# Side-chain swaps in a minibinder against a bacterial transketolase C-terminal domain-containing protein

Target sequence: MGSARIVREGTDVTLISYGSSVATCLEAAGIAAAEGRSVQVIDVRTLTPIDDATITAAVRGTGRAVVVAEAPGYASVASEIQSRVFERCFEFLEAPVRKVTGFDTPFAPPKFEHWYLPDADRVLDAIDTLHWLDEHGEEA

Starting binder sequence: DRWRKEYASLVADELERRGAYTSVMAEIAKRNLREAEGEEFDRLLKALLKQARAAGISDRVLGRLEQRAWENR

Folding the sequences together gives this model.
Amino acid sequence: MGSARIVREGTDVTLISYGSSVATCLEAAGIAAAEGRSVQVIDVRTLTPIDDATITAAVRGTGRAVVVAEAPGYASVASEIQSRVFERCFEFLEAPVRKVTGFDTPFAPPKFEHWYLPDADRVLDAIDTLHWLDEHGEEA
Amino acid sequence: DRWRKEYASLVADELERRGAYTSVMAEIAKRNLREAEGEEFDRLLKALLKQARAAGISDRVLGRLEQRAWENR
């Protein structure tokens, strides 16, 4: 049994989170449920090593994934998880693996941290973009 | 077949150009297709083409990429 934990069951999309982003993802999942979407949330818990087996199985089940990281200092970890998921779930994906992270800014004082950290709305926006470039608004 | 791997690479690049793949995703897809052989390659190429079509890449564009890969064989 791996170190990652499914903290919310869902069938439409998997949110892959760690640290304080878990709470953000659970808030987004609750809002999405009120809108009729079933959102699975994973708490990765440990990054050394990453529990690929649990994450892979969860994402293969939903076919859609968003990686959510709270702060700019974690951006490379989010990209690593994104690449691991894409590599392991390639055939099962119905949309690109999206990433939601904080903004990189040297000038964000502590009392304005909500301006550069992801919140539930940004996670919900990412969920809404989980499609390959479709025929409704874009032409390939 | 080297030309089929070139075709797969061109399709991954087109997915990136159109914003459906990030540069990281394009590189992973190309690596996976470069390293795959036989039936595994065929499955991955089929999945790649399915994603390209779902991203709105037309059969006309895919045909041009295939022709380009064939010409470079």

The target is a bacterial transketolase C-terminal domain-containing protein, and the sequence shown may be just one domain of it. The binder is a 73-residue minibinder, so every residue numbered above 73 belongs to the target. All structures and binding effects described here are computed, and none has been measured.

The site includes a helical stretch of the target carrying S83, the aromatic F86 and F90, and the acidic E87 and E91, together with P96 in a loop and W132 and L133 near the end of the chain. In the starting model, the binder meets this surface with helix 2, helix 3 and the loop holding A20 and Y21. Most contacts are packing contacts, but binder R31 forms a salt bridge with target E87, and binder Q51 hydrogen-bonds to the backbone of target F90.

Each candidate makes one swap in the reference, meaning the best design so far. The starting binder is the first reference.

## Candidate 1: Q51R

With Q51R, the binder is predicted to bind more weakly than the reference. Q51, in helix 3, pairs its hydrogen bond to the F90 backbone with packing against target W132. Arginine can also donate hydrogen bonds, but it is longer and charged, and may not fit the same geometry. The candidate has no reliable modelled placement on the target, so this remains an inference. Q51 stays.

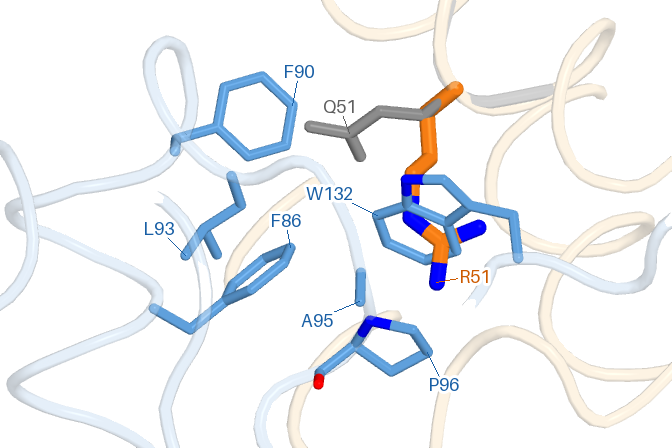
Q51R laid onto the reference pose, with the old side chain in gray, the new one in orange, and target F86, F90, L93, A95, P96 and W132 in blue. Each close-up shows one of several predicted models, with close polar atoms joined by dashes; a bond that most other predictions lack is treated as absent in the text.

## Candidate 2: L44A

L44A, compared with the reference, is predicted to reduce affinity for the target. L44 in helix 3 rests against target F90, and alanine would cover much less of that ring. Lost hydrophobic packing is a plausible cause, although the new complex is too uncertain to confirm it. The swap is dropped.

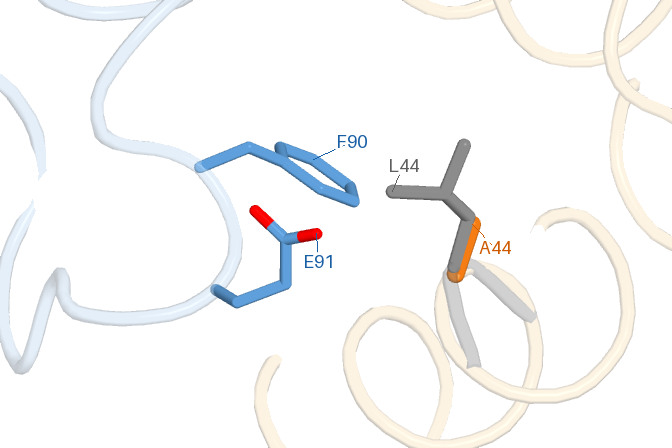
L44A laid onto the reference pose, beside target F90 and E91.

## Candidate 3: R18D

R18D is a large predicted gain for binding. R18, in helix 1, only grazes target L133, and D18 has no lasting contact with the target. The new contacts appear in helix 2, where N32 hydrogen-bonds to the backbone of target E87 and L33 packs against F90. The benefit therefore seems indirect, perhaps because reversing the charge changes how the binder settles on the site. The R18D design becomes the reference.

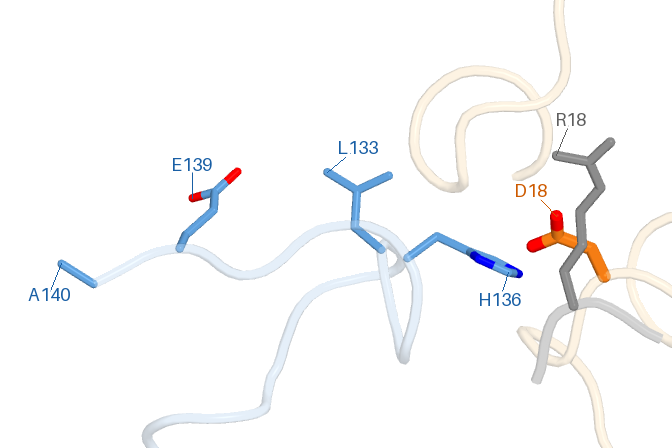
R18D with target L133, H136, E139 and A140.

## Candidate 4: Q51R on the R18D background

On the new reference, the prediction marks Q51R as strongly affinity-reducing. Q51 still bonds to the F90 backbone and lies against W132, and the arginine version again cannot be placed with confidence. Losses on both backgrounds suggest that the length and neutral amide of glutamine suit this spot. Q51 is retained.

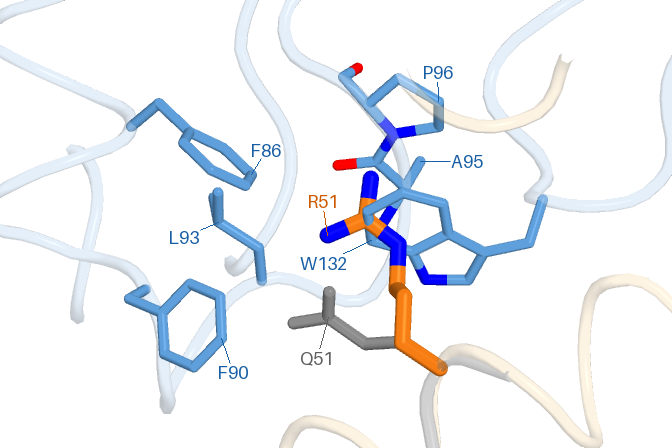
Q51R laid onto the R18D pose, among target F86, F90, L93, A95, P96 and W132.

## Candidate 5: A55L

The A55L binder is expected to bind far more weakly than the reference. A55, in helix 3, just brushes target W132 and L133. A larger hydrophobic side chain could in principle reach them better, yet leucine leaves the binder without a dependable pose. There may be too little room for it, and alanine stays.

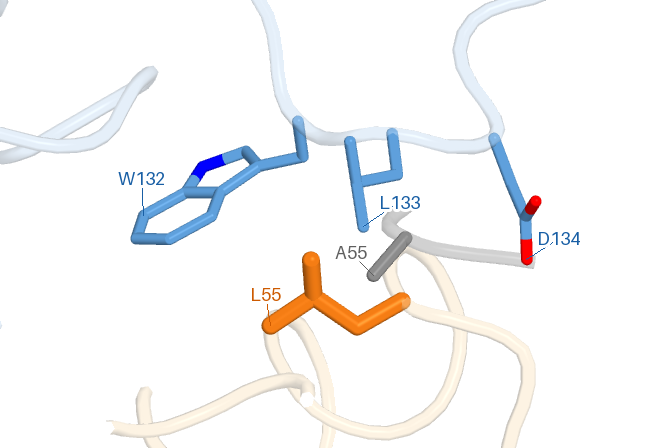
A55L with target W132, L133 and D134.

## Candidate 6: R43N

Relative to the reference, R43N is predicted to reduce affinity sharply. R43, in helix 3, forms a salt bridge with target E91 in the reference. Asparagine has neither the positive charge nor the reach for that pairing, which probably explains the loss, though no trustworthy complex emerges to check it against. R43 is kept.

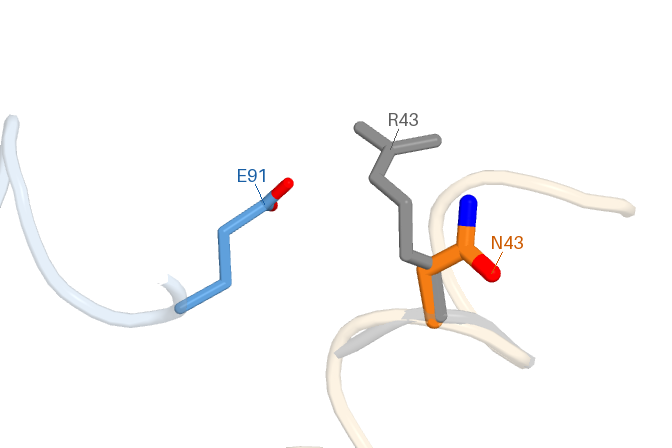
R43N laid onto the reference pose, beside target E91.

## Candidate 7: R2E

R2E is a computed gain for binding. Neither arginine nor glutamate at this helix 1 position holds a steady contact with the target, but the pose shifts. Binder A20 and Y21 now pack against target P96, and M25 reaches Q82. In exchange, Y21 and M25 leave W132, and N32 loses its hydrogen bond to the E87 backbone.

Like R18D, this swap turns a helix 1 arginine into an acidic residue, and the contacts do not show why that moves the binder. R2E/R18D becomes the reference.

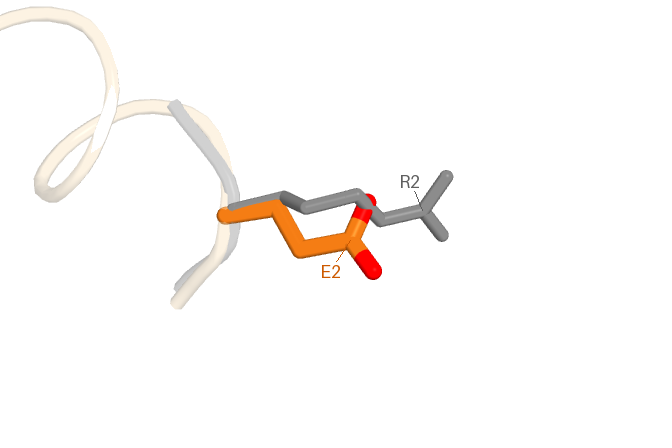
R2E with the old binder laid onto the new pose and no target residue close enough to be drawn.

## Candidate 8: R43Y

The modelled effect of R43Y is strongly affinity-reducing. Tyrosine still packs against target E91 but cannot supply the salt bridge. The pose also shifts: binder Y21 and M25 return to W132 and I28 gains S83, while A20 and Y21 leave P96 and M25 leaves Q82. Together with R43N, this suggests that position 43 needs its positive charge and that packing alone is not enough. The reference is unchanged.

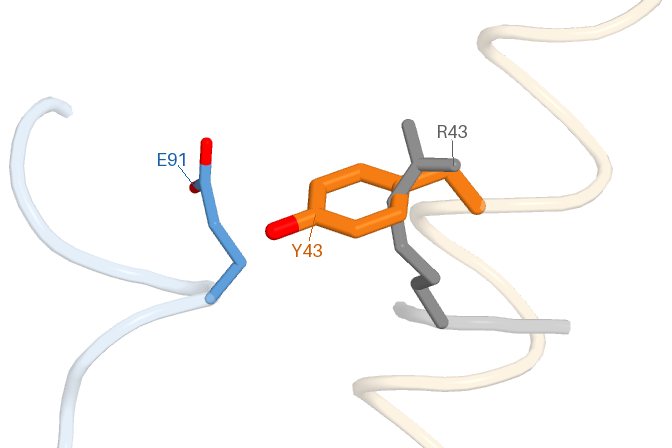
R43Y with target E91.

## Candidate 9: A20I

With A20I, predicted binding is much weaker than for the reference. A20 sits in the loop before helix 2 and lies against target P96. Isoleucine is bulkier and branches close to the backbone, so it may crowd the proline or distort the loop. Its actual contacts are unknown because the placement is unreliable. A20 stays.

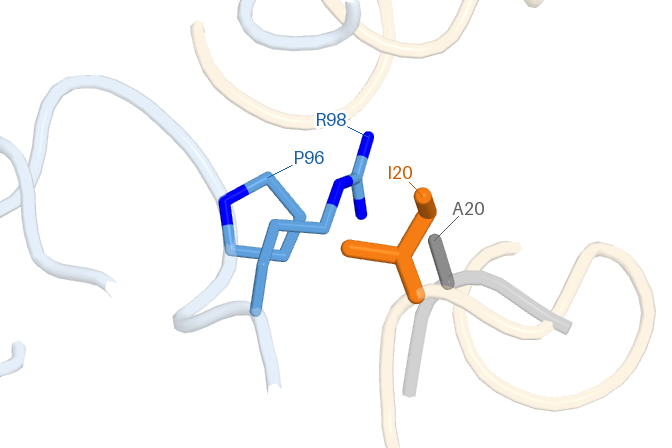
A20I laid onto the reference pose, near target P96 and R98.

## Candidate 10: N32I

N32I, set against the reference, is predicted to enhance affinity. N32, in helix 2, lost its backbone hydrogen bond when R2E came in and now only skims target F90. Isoleucine packs against both E87 and F90, and binder I28 gains a contact with S83. The likely benefit is that an underused polar group gives way to a nonpolar one beside an aromatic ring. R2E/R18D/N32I becomes the reference.

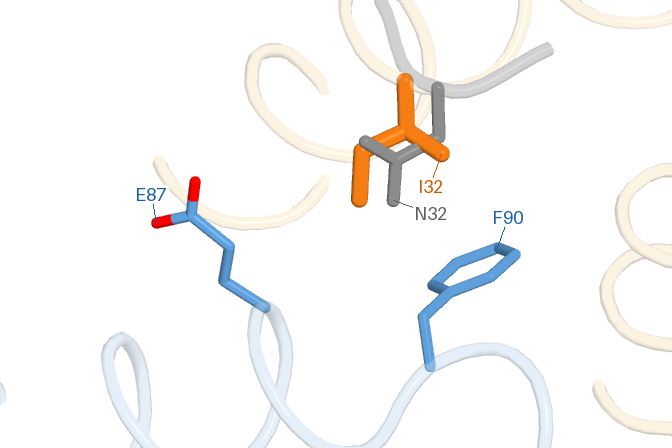
N32I with target E87 and F90.

## Candidate 11: K50Q

K50Q is a large predicted loss for binding. In the reference, K50 of helix 3 lies along E94 in a target loop and forms a salt bridge with it. Glutamine keeps much of the length but removes the charge, and the candidate finds no convincing pose. As at position 43, charge pairing appears to matter, and lysine is kept.

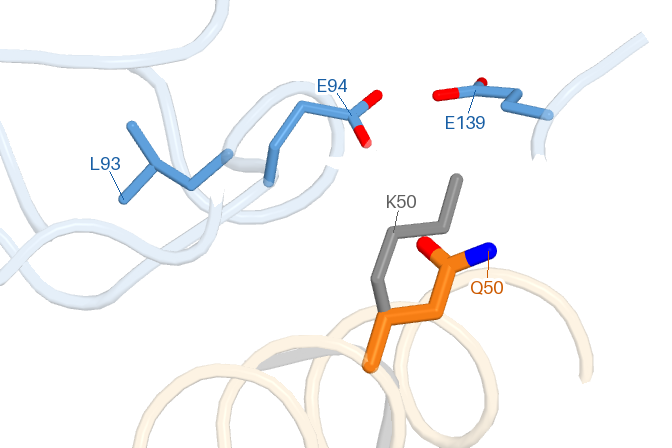
K50Q laid onto the reference pose, near target L93, E94 and E139.

## Candidate 12: L33F

The prediction classes L33F as affinity-reducing. Both side chains pack against target F90 from helix 2, but the pose shifts with phenylalanine. Binder Y21 trades P96 for W132, M25 trades Q82 for P96 and W132, and A29 loses F86. The larger, rigid ring may keep its own contact only by displacing its neighbours. L33 remains.

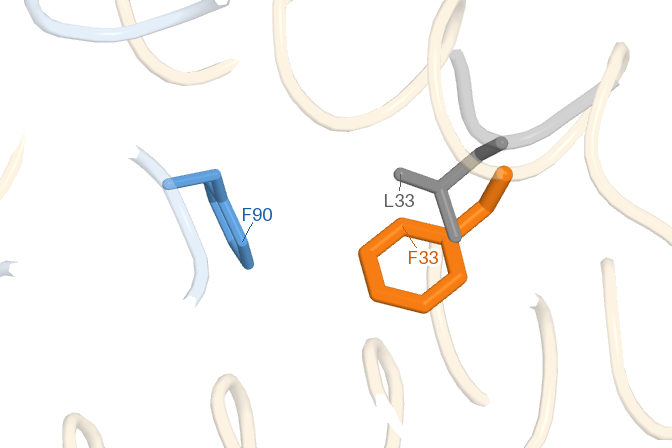
L33F with target F90.

## Candidate 13: M25H

The M25H binder is modelled as binding far more weakly than the reference. Histidine at this helix 2 position touches the same target residues as methionine, Q82 and F86. Elsewhere, however, I28 loses S83, I32 loses E87, and the salt bridge from K50 to E94 disappears. A stiff, polar ring probably fits here less well than a flexible, nonpolar chain, loosening other parts of the interface. M25 is retained.

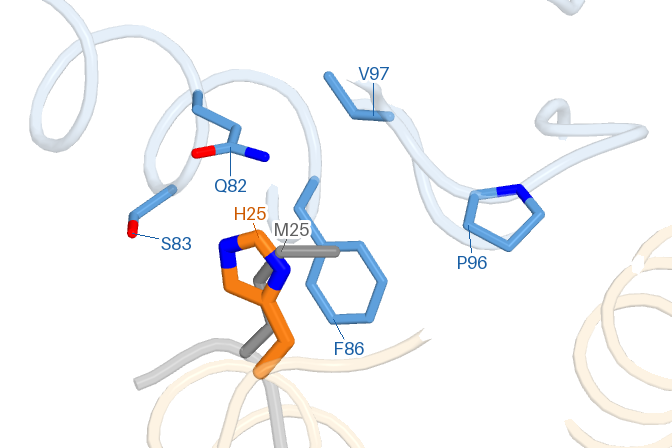
M25H with target Q82, S83, F86, P96 and V97.

## Candidate 14: A29W

Compared with the reference, A29W is predicted to reduce affinity greatly. A29, in helix 2, sits against both target F86 and F90. When a methyl group already reaches both rings, there is probably little space for tryptophan. The lack of a credible pose is consistent with such crowding, and the swap is set aside.

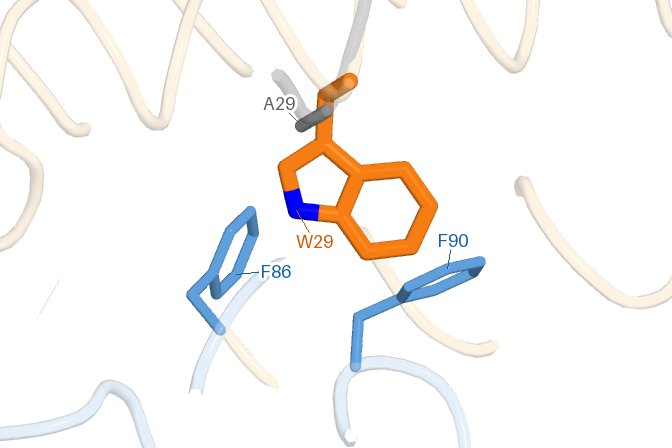
A29W beside target F86 and F90.

## Candidate 15: L44A on the R2E/R18D/N32I background

Here L44A is predicted to be roughly binding-neutral. L44 packs against target F90 and E91, whereas alanine hardly reaches F90, and binder I32 also loses its contact with E87. The same swap was a predicted loss in the starting binder. One possible reason for the difference is that I32 and L33 now help cover F90, making L44 less necessary. With no clear gain, the reference keeps leucine.

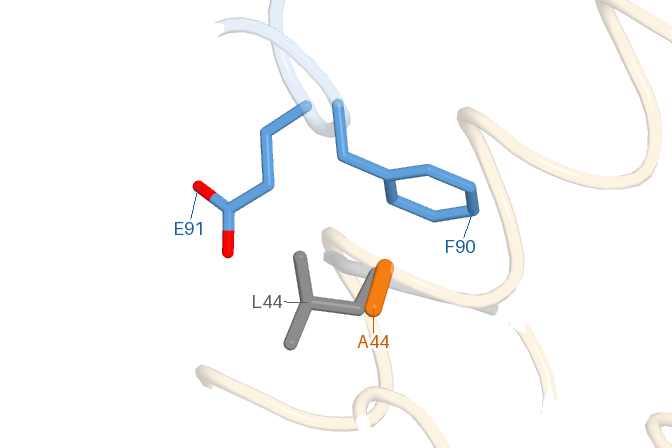
L44A with target F90 and E91.

## Candidate 16: L48S

L48S is computed to be strongly affinity-reducing. L48, in helix 3, presses against target F90. With serine the binder adopts a different pose, in which S48 makes only a glancing contact with target F107. A small polar residue probably breaks up the hydrophobic surface that holds F90, and it might also disturb packing between the binder's own helices. L48 stays.

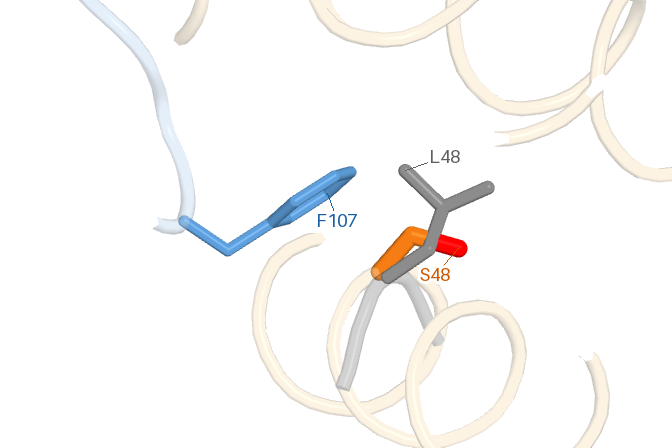
L48S with the old binder laid onto the new pose, near target F107.

## Candidate 17: A29G

With A29G, the binder is expected to bind about as strongly as the reference. Removing the methyl group leaves only faint contact with target F86 and F90, and binder I28 loses S83. Read alongside A29W, this suggests that being small matters more at position 29 than the packing alanine provides. The swap is not carried forward.

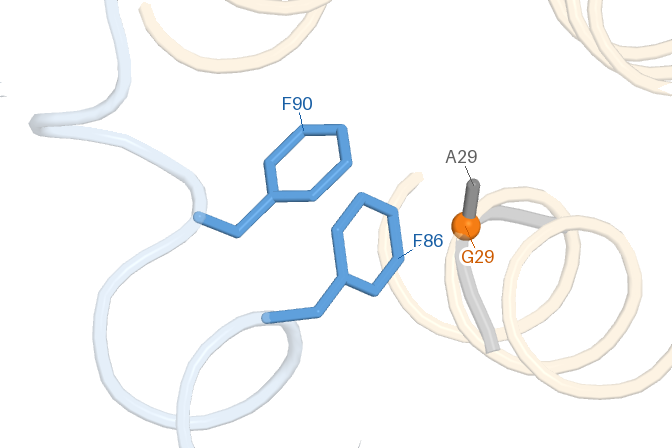
A29G with target F86 and F90.

## The resulting design: R2E/R18D/N32I

The best design overall is candidate 10, which carries R2E/R18D/N32I and is predicted to bind far better than the starting binder. Its interface is modelled with confidence, although whether it really binds is unknown.

Final binder sequence: DEWRKEYASLVADELERDGAYTSVMAEIAKRILREAEGEEFDRLLKALLKQARAAGISDRVLGRLEQRAWENR

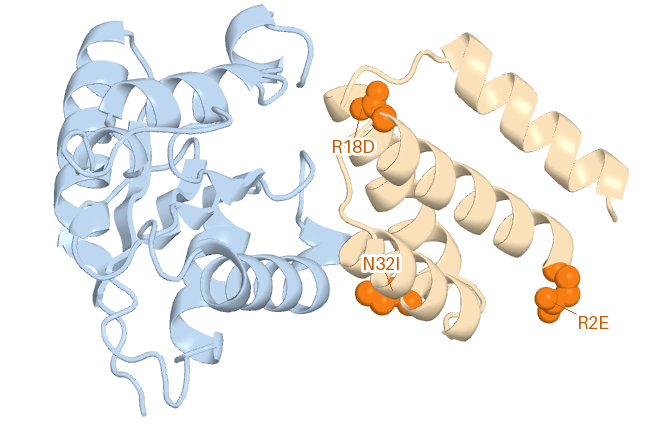
The whole final complex, with the target in pale blue, the binder in pale orange, and the side chains changed by R2E/R18D/N32I as orange spheres.

## What this target wants from a binder

The predictions favor a hydrophobic surface fitted around target F86 and F90. Binder Y21, M25 and A29 meet F86, while A29, I32, L33, L44, A47 and L48 surround F90. Flexible or aliphatic nonpolar side chains do well here: methionine over histidine at 25, isoleucine over asparagine at 32, leucine over phenylalanine at 33, and leucine over serine at 48. Position 44 tolerates alanine in the final background, though not in the starting one.

Around this core, the models favor positive charges facing the target's glutamates, with R43 opposite E91 and K50 opposite E94. R31 pairs with E87 in the same way, but no swap tests it. Position 51 does better with glutamine, which bonds to the F90 backbone, than with arginine. In helix 1, acidic residues at 2 and 18 are preferred to arginine, apparently through indirect effects.

The changes to avoid, according to the predictions, are removing the charge at 43 or 50, putting polar side chains at 25 or 48, and adding bulk at 20, 29 or 55, where small residues appear to let the binder sit close to the target.